# Antibody variants against a bacterial STAS domain

The antibody Fv studied here covers a mostly helical surface of a bacterial STAS domain-containing protein, where nonpolar side chains lie among acidic residues and a lysine, with loops along the rim.

Target sequence: MTLRIERISGKGKTRIRLSGEFRSEQVDQVKTEIECGGPRVALDLEEVDLVDVEGIHFLNACKAEGIPILHCSPYIREWMLREQGRPQARTNKRKKGQGSLGE

Starting design: VH: QVQLVQSGAEVKKPGASVKVSCKASGYFSLLFDIHWVRQAPGQGLEWMGYIKLYSGNAKYAQNFQDRVTMTRDTSISTAYMELSRLRSDDTAVYYCARAMLASSTSGFFAYWGQGTTVTVSS VL: DIVMSQSPSSLSASVGDRVTITCKSSQSLYNSNKNKNFLAWYQQKPGKSPKLLIYWASSLDSGVPDRFSGSGSGTDFTLTISSLQPEDFATYYCQQFYSGFTFGQGTKLEIK

Residues are numbered sequentially along each chain, not by an antibody scheme. Every structure and outcome below comes from computation, and none has been measured. The starting design serves as the first running best.

## 1. Heavy-chain L31V

What follows from shortening this CDR-H1 leucine to valine?

Prediction: L31V is a poorer predicted binder than the running best. Heavy-chain Leu31 rests against target Ile34, Phe58, Ala61 and Cys62, and its backbone hydrogen-bonds to target Lys31. The variant cannot be placed reliably, but valine may be too short for this nonpolar patch.

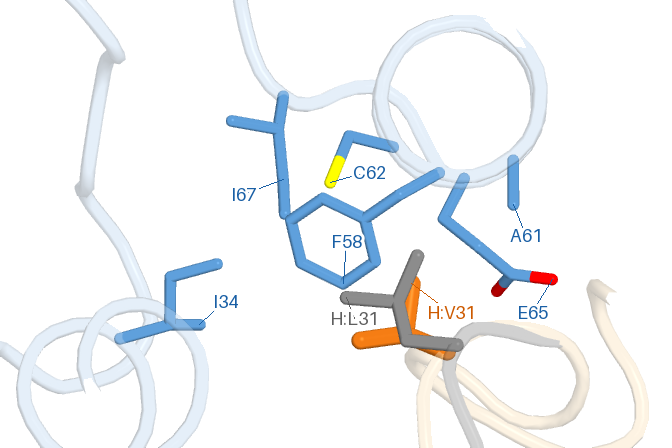
Heavy-chain L31V, with the old side chain gray, the new one orange and target residues, including Ile34, Phe58, Ala61 and Cys62, blue. Each close-up shows one of several predicted models, with close polar atoms joined by dashes; some don't hold up in repeat predictions, and the text doesn't count them.

## 2. Heavy-chain K52Y

How does tyrosine fare in place of this CDR-H2 lysine?

Prediction: K52Y scores below the running best. Heavy-chain Lys52 touches target Glu54 but also lies near the like charge of target Lys31. Tyrosine removes that charge, yet leaves the modelled complex uncertain, perhaps because the ring lacks room.

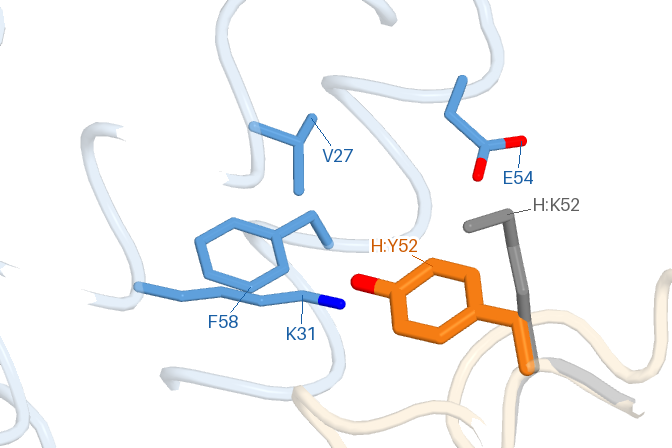
Heavy-chain K52Y laid onto the earlier pose, with target Val27, Lys31, Glu54 and Phe58.

## 3. Heavy-chain G56V

What happens when this CDR-H2 glycine becomes valine?

Prediction: G56V scores about level with the running best and is not kept. Heavy-chain Gly56 has no consistent partner, whereas valine reaches target Gln88 and Ala89. These added contacts apparently bring little net benefit.

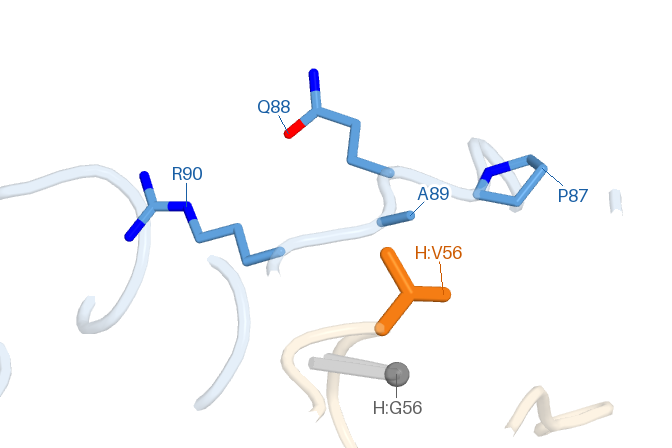
Heavy-chain G56V with target Pro87, Gln88, Ala89 and Arg90.

## 4. Heavy-chain S104Y

How does exchanging this CDR-H3 serine for tyrosine affect the complex?

Prediction: S104Y is predicted to destabilize it. Heavy-chain Ser104 only grazes target Asp28, and with tyrosine no dependable arrangement emerges. One possible reason is that the loop cannot accommodate a large side chain here.

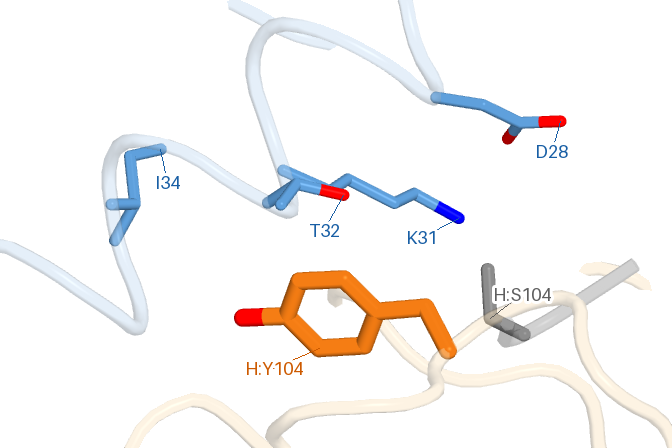
Heavy-chain S104Y with target Asp28, Lys31, Thr32 and Ile34.

## 5. Heavy-chain L101T

What does threonine do in place of this CDR-H3 leucine?

Prediction: L101T is a better predicted binder and becomes the running best. Heavy-chain Leu101 lies against target Lys31 and Glu35, with backbone hydrogen bonds to target Thr32 and Glu35. Threonine merely brushes Glu35, but its neighbours engage: heavy-chain Ala102 meets target Lys31, and heavy-chain Ser103 hydrogen-bonds to target Asp28. Heavy-chain Leu30 also gains target Ala61, while heavy-chain Leu31 loses target Ala61 and Cys62. A smaller, polar residue may let CDR-H3 settle against this charged helix.

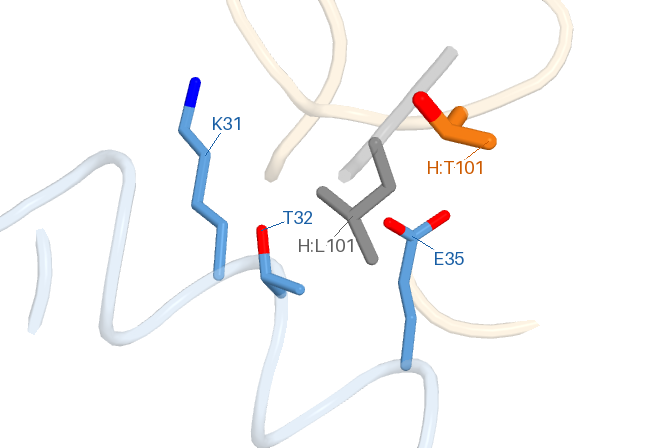
Heavy-chain L101T with target Lys31, Thr32 and Glu35.

## 6. Heavy-chain S29K

With L101T carried forward, what comes of turning this CDR-H1 serine into lysine?

Prediction: S29K is superior by the score and joins the running best. Heavy-chain Ser29 hydrogen-bonds to target Glu65 through both backbone and side chain. Lysine keeps the backbone bond and trades the other for a salt bridge, which probably explains the gain. Heavy-chain Tyr60 also comes into contact with target Lys93.

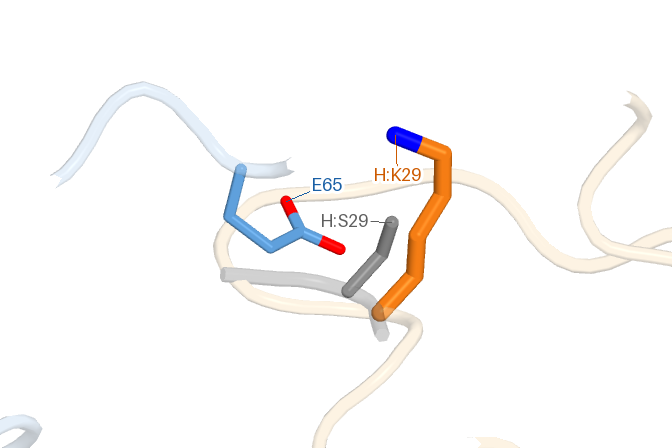
Heavy-chain S29K with target Glu65.

## 7. Heavy-chain S104R

How does arginine compare with serine at this CDR-H3 position?

Prediction: S104R is inferior by the score. In the running best, heavy-chain Ser104 now hydrogen-bonds to target Asp28 through backbone and side chain. Arginine forms a salt bridge instead, and heavy-chain Ser103 loses its own bond to that aspartate, amid other gains and losses. As with tyrosine, bulk seems to disturb a close fit.

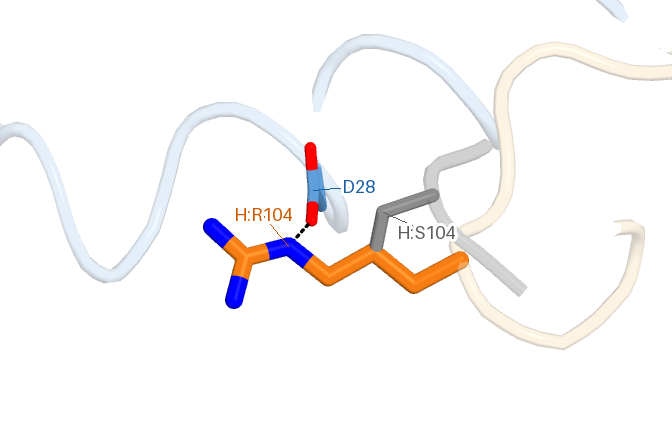
Heavy-chain S104R with target Asp28.

## 8. Heavy-chain S55Y

What is the effect of tyrosine in place of this CDR-H2 serine?

Prediction: S55Y scores far below the running best. Heavy-chain Ser55 makes only glancing contact with target His57, and the variant has no trustworthy placement. Crowding against the helix is a plausible cause, since light contact need not mean spare room.

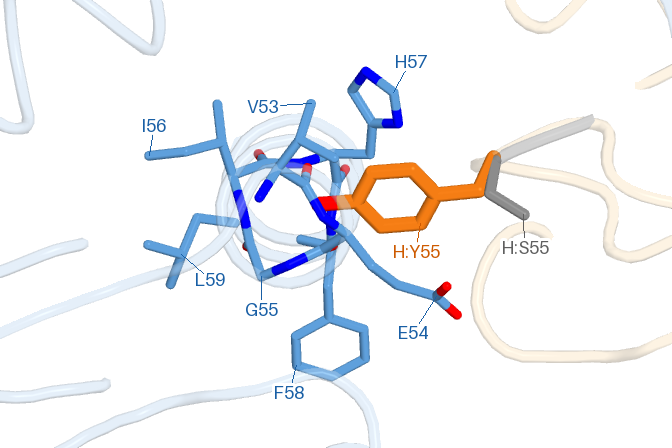
Heavy-chain S55Y laid onto the earlier pose, with target residues including Glu54, His57 and Phe58.

## 9. Heavy-chain K52A

What if this CDR-H2 lysine is trimmed to alanine?

Prediction: K52A is a comparable predicted binder, so the running best stands. Alanine removes the like charge near target Lys31 but finds no steady partner. The antibody shifts, and its framework loses contacts with target Gln88 and Lys93. Lysine appears dispensable, suggesting that the trouble with K52Y lies in the ring.

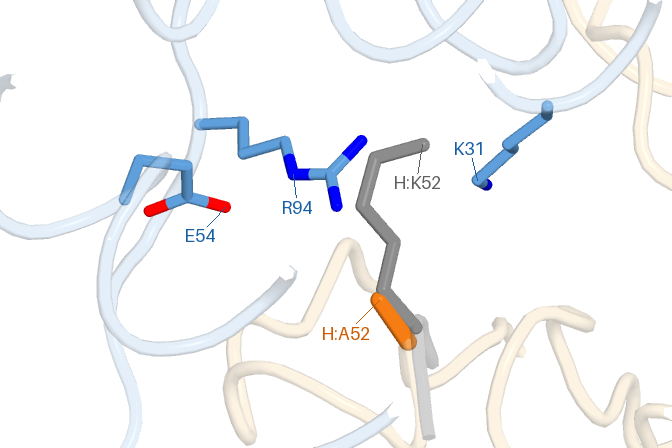
Heavy-chain K52A with target Lys31, Glu54 and Arg94.

## 10. Heavy-chain L30I

How does isoleucine fare in place of this CDR-H1 leucine?

Prediction: L30I is a much poorer predicted binder. Both residues touch target Ala61 and Glu65 and make a backbone hydrogen bond to the latter. The pose moves, and heavy-chain Phe32 gains contact with target Glu35. These contacts do not explain so large a drop.

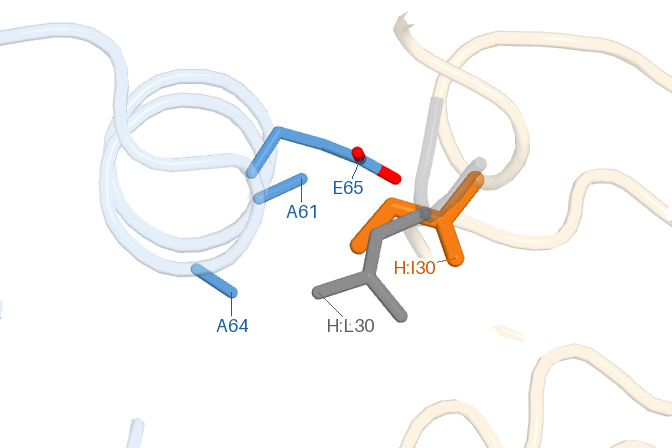
Heavy-chain L30I with target Ala61, Ala64 and Glu65.

## 11. Heavy-chain F28W

What results from enlarging this CDR-H1 phenylalanine to tryptophan?

Prediction: F28W roughly ties with the running best and is set aside. Heavy-chain Phe28 contacts target Ile34, Gly38 and Ile67, and its backbone bonds to target Glu65. Tryptophan retains these and spreads onto target Glu35, Pro39 and Val41. Contacts lost elsewhere, with target Val27, Gln88 and Lys93, may offset the wider coverage.

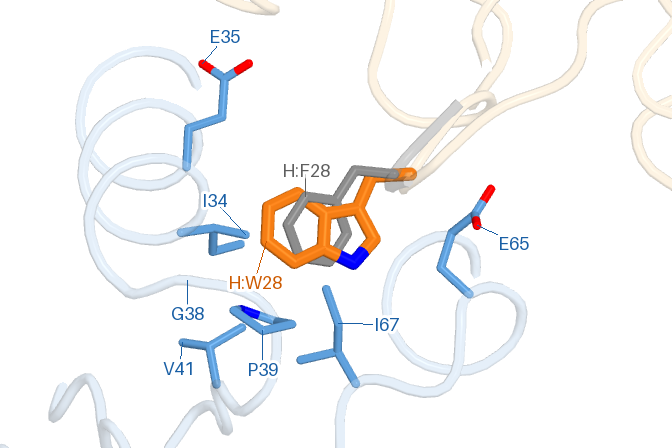
Heavy-chain F28W with target residues including Ile34, Pro39, Val41 and Ile67.

## 12. Heavy-chain Y54L

What happens when this CDR-H2 tyrosine becomes leucine?

Prediction: Y54L is predicted to destabilize the complex severely. Heavy-chain Tyr54 nestles among target Val27, Lys31, Glu54, His57 and Phe58 and hydrogen-bonds to that glutamate. The variant's position is uncertain. Lacking both ring and hydroxyl, leucine probably cannot serve this partly aromatic, partly polar site.

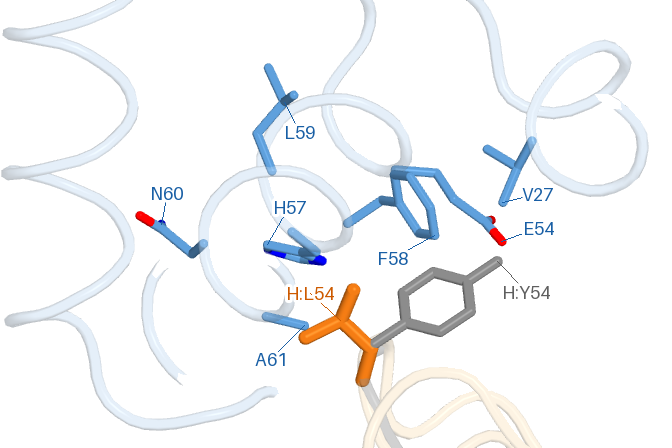
Heavy-chain Y54L laid onto the earlier pose, with target residues including Val27, Glu54, His57 and Phe58.

## 13. Heavy-chain F28Y

What does adding a hydroxyl to this CDR-H1 phenylalanine do?

Prediction: F28Y is about equal by the score, leaving the running best unchanged. Tyrosine preserves the contacts with target Ile34, Glu65 and Ile67 and hydrogen-bonds to the backbone of target Gly38. The antibody moves, however, and sheds framework contacts with target Gln88 and Lys93, possibly cancelling any benefit.

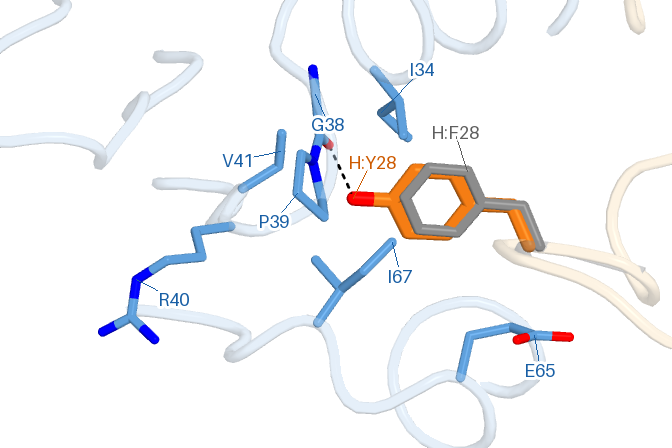
Heavy-chain F28Y with target residues including Ile34, Gly38, Glu65 and Ile67.

## 14. Heavy-chain F32N

How does asparagine compare with phenylalanine at this CDR-H1 position?

Prediction: F32N scores below the running best. Heavy-chain Phe32 only skims target Glu35, and asparagine makes no lasting contact. The pose shifts, heavy-chain Phe28 and Ser104 lose backbone bonds to the target, and heavy-chain Asp33 pairs with target Lys31 but nears the like charge of target Asp28. The ring may help hold the binding loops in shape.

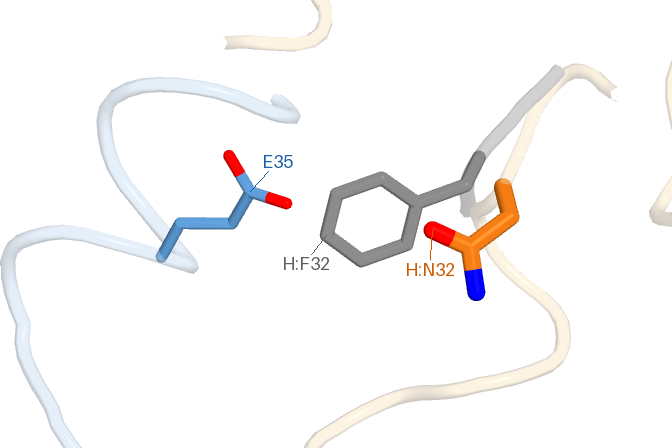
Heavy-chain F32N with target Glu35.

## 15. Heavy-chain F28R

What comes of exchanging this CDR-H1 phenylalanine for arginine?

Prediction: F28R scores above the running best and takes its place. Arginine gives up target Ile34, keeps target Ile67 and the backbone bond to target Glu65, lies against that glutamate and hydrogen-bonds to the backbone of target Gly38. Among other changes, heavy-chain Asp33 gains a salt bridge with target Lys31, while heavy-chain Tyr54 loses its bond to target Glu54. Tyrosine also bonds to Gly38, so that bond alone is an unlikely explanation. Positive charge near Glu65 may help, although arginine forms no modelled salt bridge.

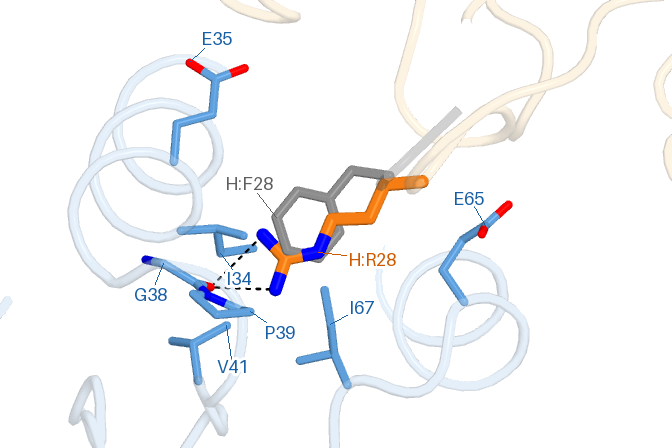
Heavy-chain F28R with target residues including Ile34, Gly38, Glu65 and Ile67.

## 16. Heavy-chain T101S

With F28R carried forward, what if this CDR-H3 threonine becomes serine?

Prediction: T101S leaves predicted stability about the same and is not adopted. Heavy-chain Thr101 now leans on target Glu35, whereas serine hydrogen-bonds to it, and heavy-chain Tyr54 recovers its bond to target Glu54. Either small hydroxyl side chain seems to suit the position.

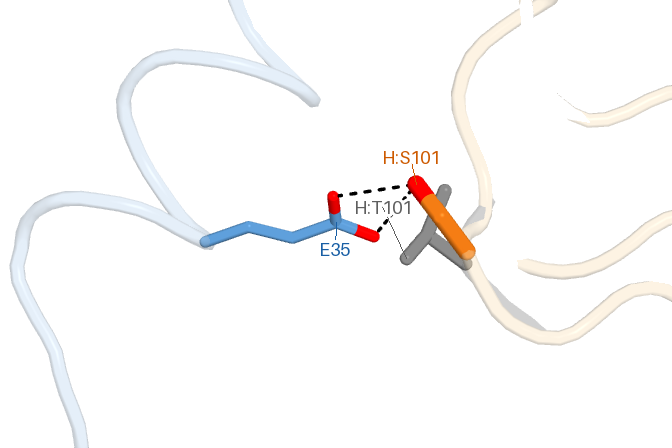
Heavy-chain T101S with target Glu35.

## 17. Heavy-chain K29Y

How does tyrosine fare in place of this CDR-H1 lysine?

Prediction: K29Y is far inferior by the score. The backbone bond to target Glu65 survives, but the salt bridge disappears. As the antibody shifts, heavy-chain Arg28 loses its backbone bond to that glutamate and heavy-chain Leu31 leaves target Ala61 and Cys62, though hydrogen bonds form elsewhere. Together with S29K, this suggests that the charge pair anchors CDR-H1.

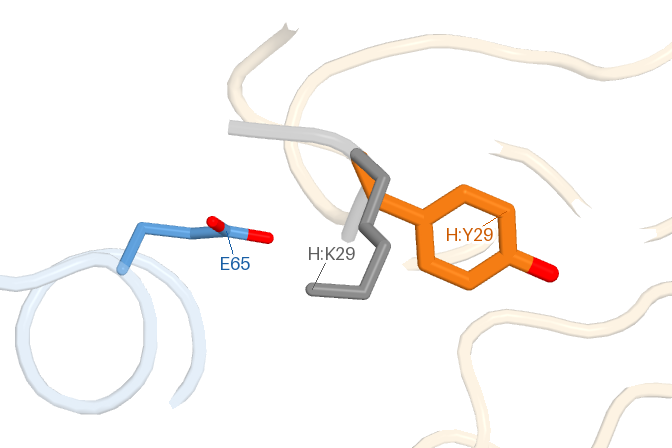
Heavy-chain K29Y with target Glu65.

## 18. Heavy-chain G56E

What is the effect of glutamate in place of this CDR-H2 glycine?

Prediction: G56E scores on a par with the running best and is not kept. Where glycine has no stable contact, glutamate just reaches target Asn92. In the shifted pose, heavy-chain Tyr54 bonds to target Lys31 and heavy-chain Ser103 meets target Thr32. As with valine, the position appears tolerant.

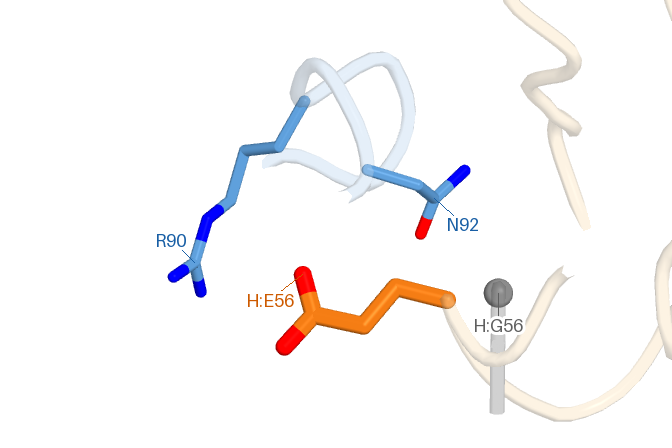
Heavy-chain G56E, the old binder laid onto the new pose, with target Arg90 and Asn92.

## What this target wants from a binder

The best design overall carries the heavy-chain replacements F28R, S29K and L101T. It is a far better predicted binder than the start, and its interface is modelled with confidence.

Final design: VH: QVQLVQSGAEVKKPGASVKVSCKASGYRKLLFDIHWVRQAPGQGLEWMGYIKLYSGNAKYAQNFQDRVTMTRDTSISTAYMELSRLRSDDTAVYYCARAMTASSTSGFFAYWGQGTTVTVSS VL: DIVMSQSPSSLSASVGDRVTITCKSSQSLYNSNKNKNFLAWYQQKPGKSPKLLIYWASSLDSGVPDRFSGSGSGTDFTLTISSLQPEDFATYYCQQFYSGFTFGQGTKLEIK

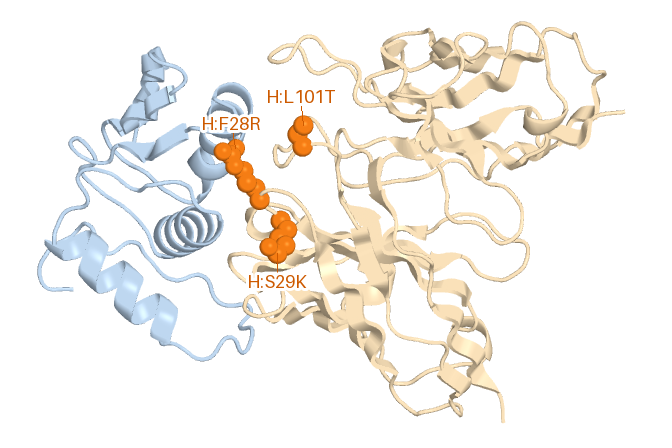
The whole final complex, with the target pale blue, the binder pale orange and side chains that differ from the start as orange spheres.

The predictions favor an interface carried by the heavy-chain loops, with no light-chain contact evident. In CDR-H1, they favor positive side chains at positions 28 and 29, beside target Glu65, and leucines at 30 and 31, the latter against target Phe58, Ala61 and Cys62. Heavy-chain Asp33 pairs with target Lys31, though no replacement tests it. In CDR-H2, they favor tyrosine at 54, against target Val27, His57 and Phe58. In CDR-H3, they favor small hydroxyl side chains at 101 and 104, facing target Glu35 and Asp28 respectively.

Heavy-chain position 56 accepts valine or glutamate, and 52 accepts alanine, without predicted gain. The heavy-chain replacements to avoid, by these predictions, are tyrosine at 29, 52 or 55, bulky residues at 104, beta-branched substitutes for the leucines at 30 and 31, and loss of the aromatic ring at 32 or 54.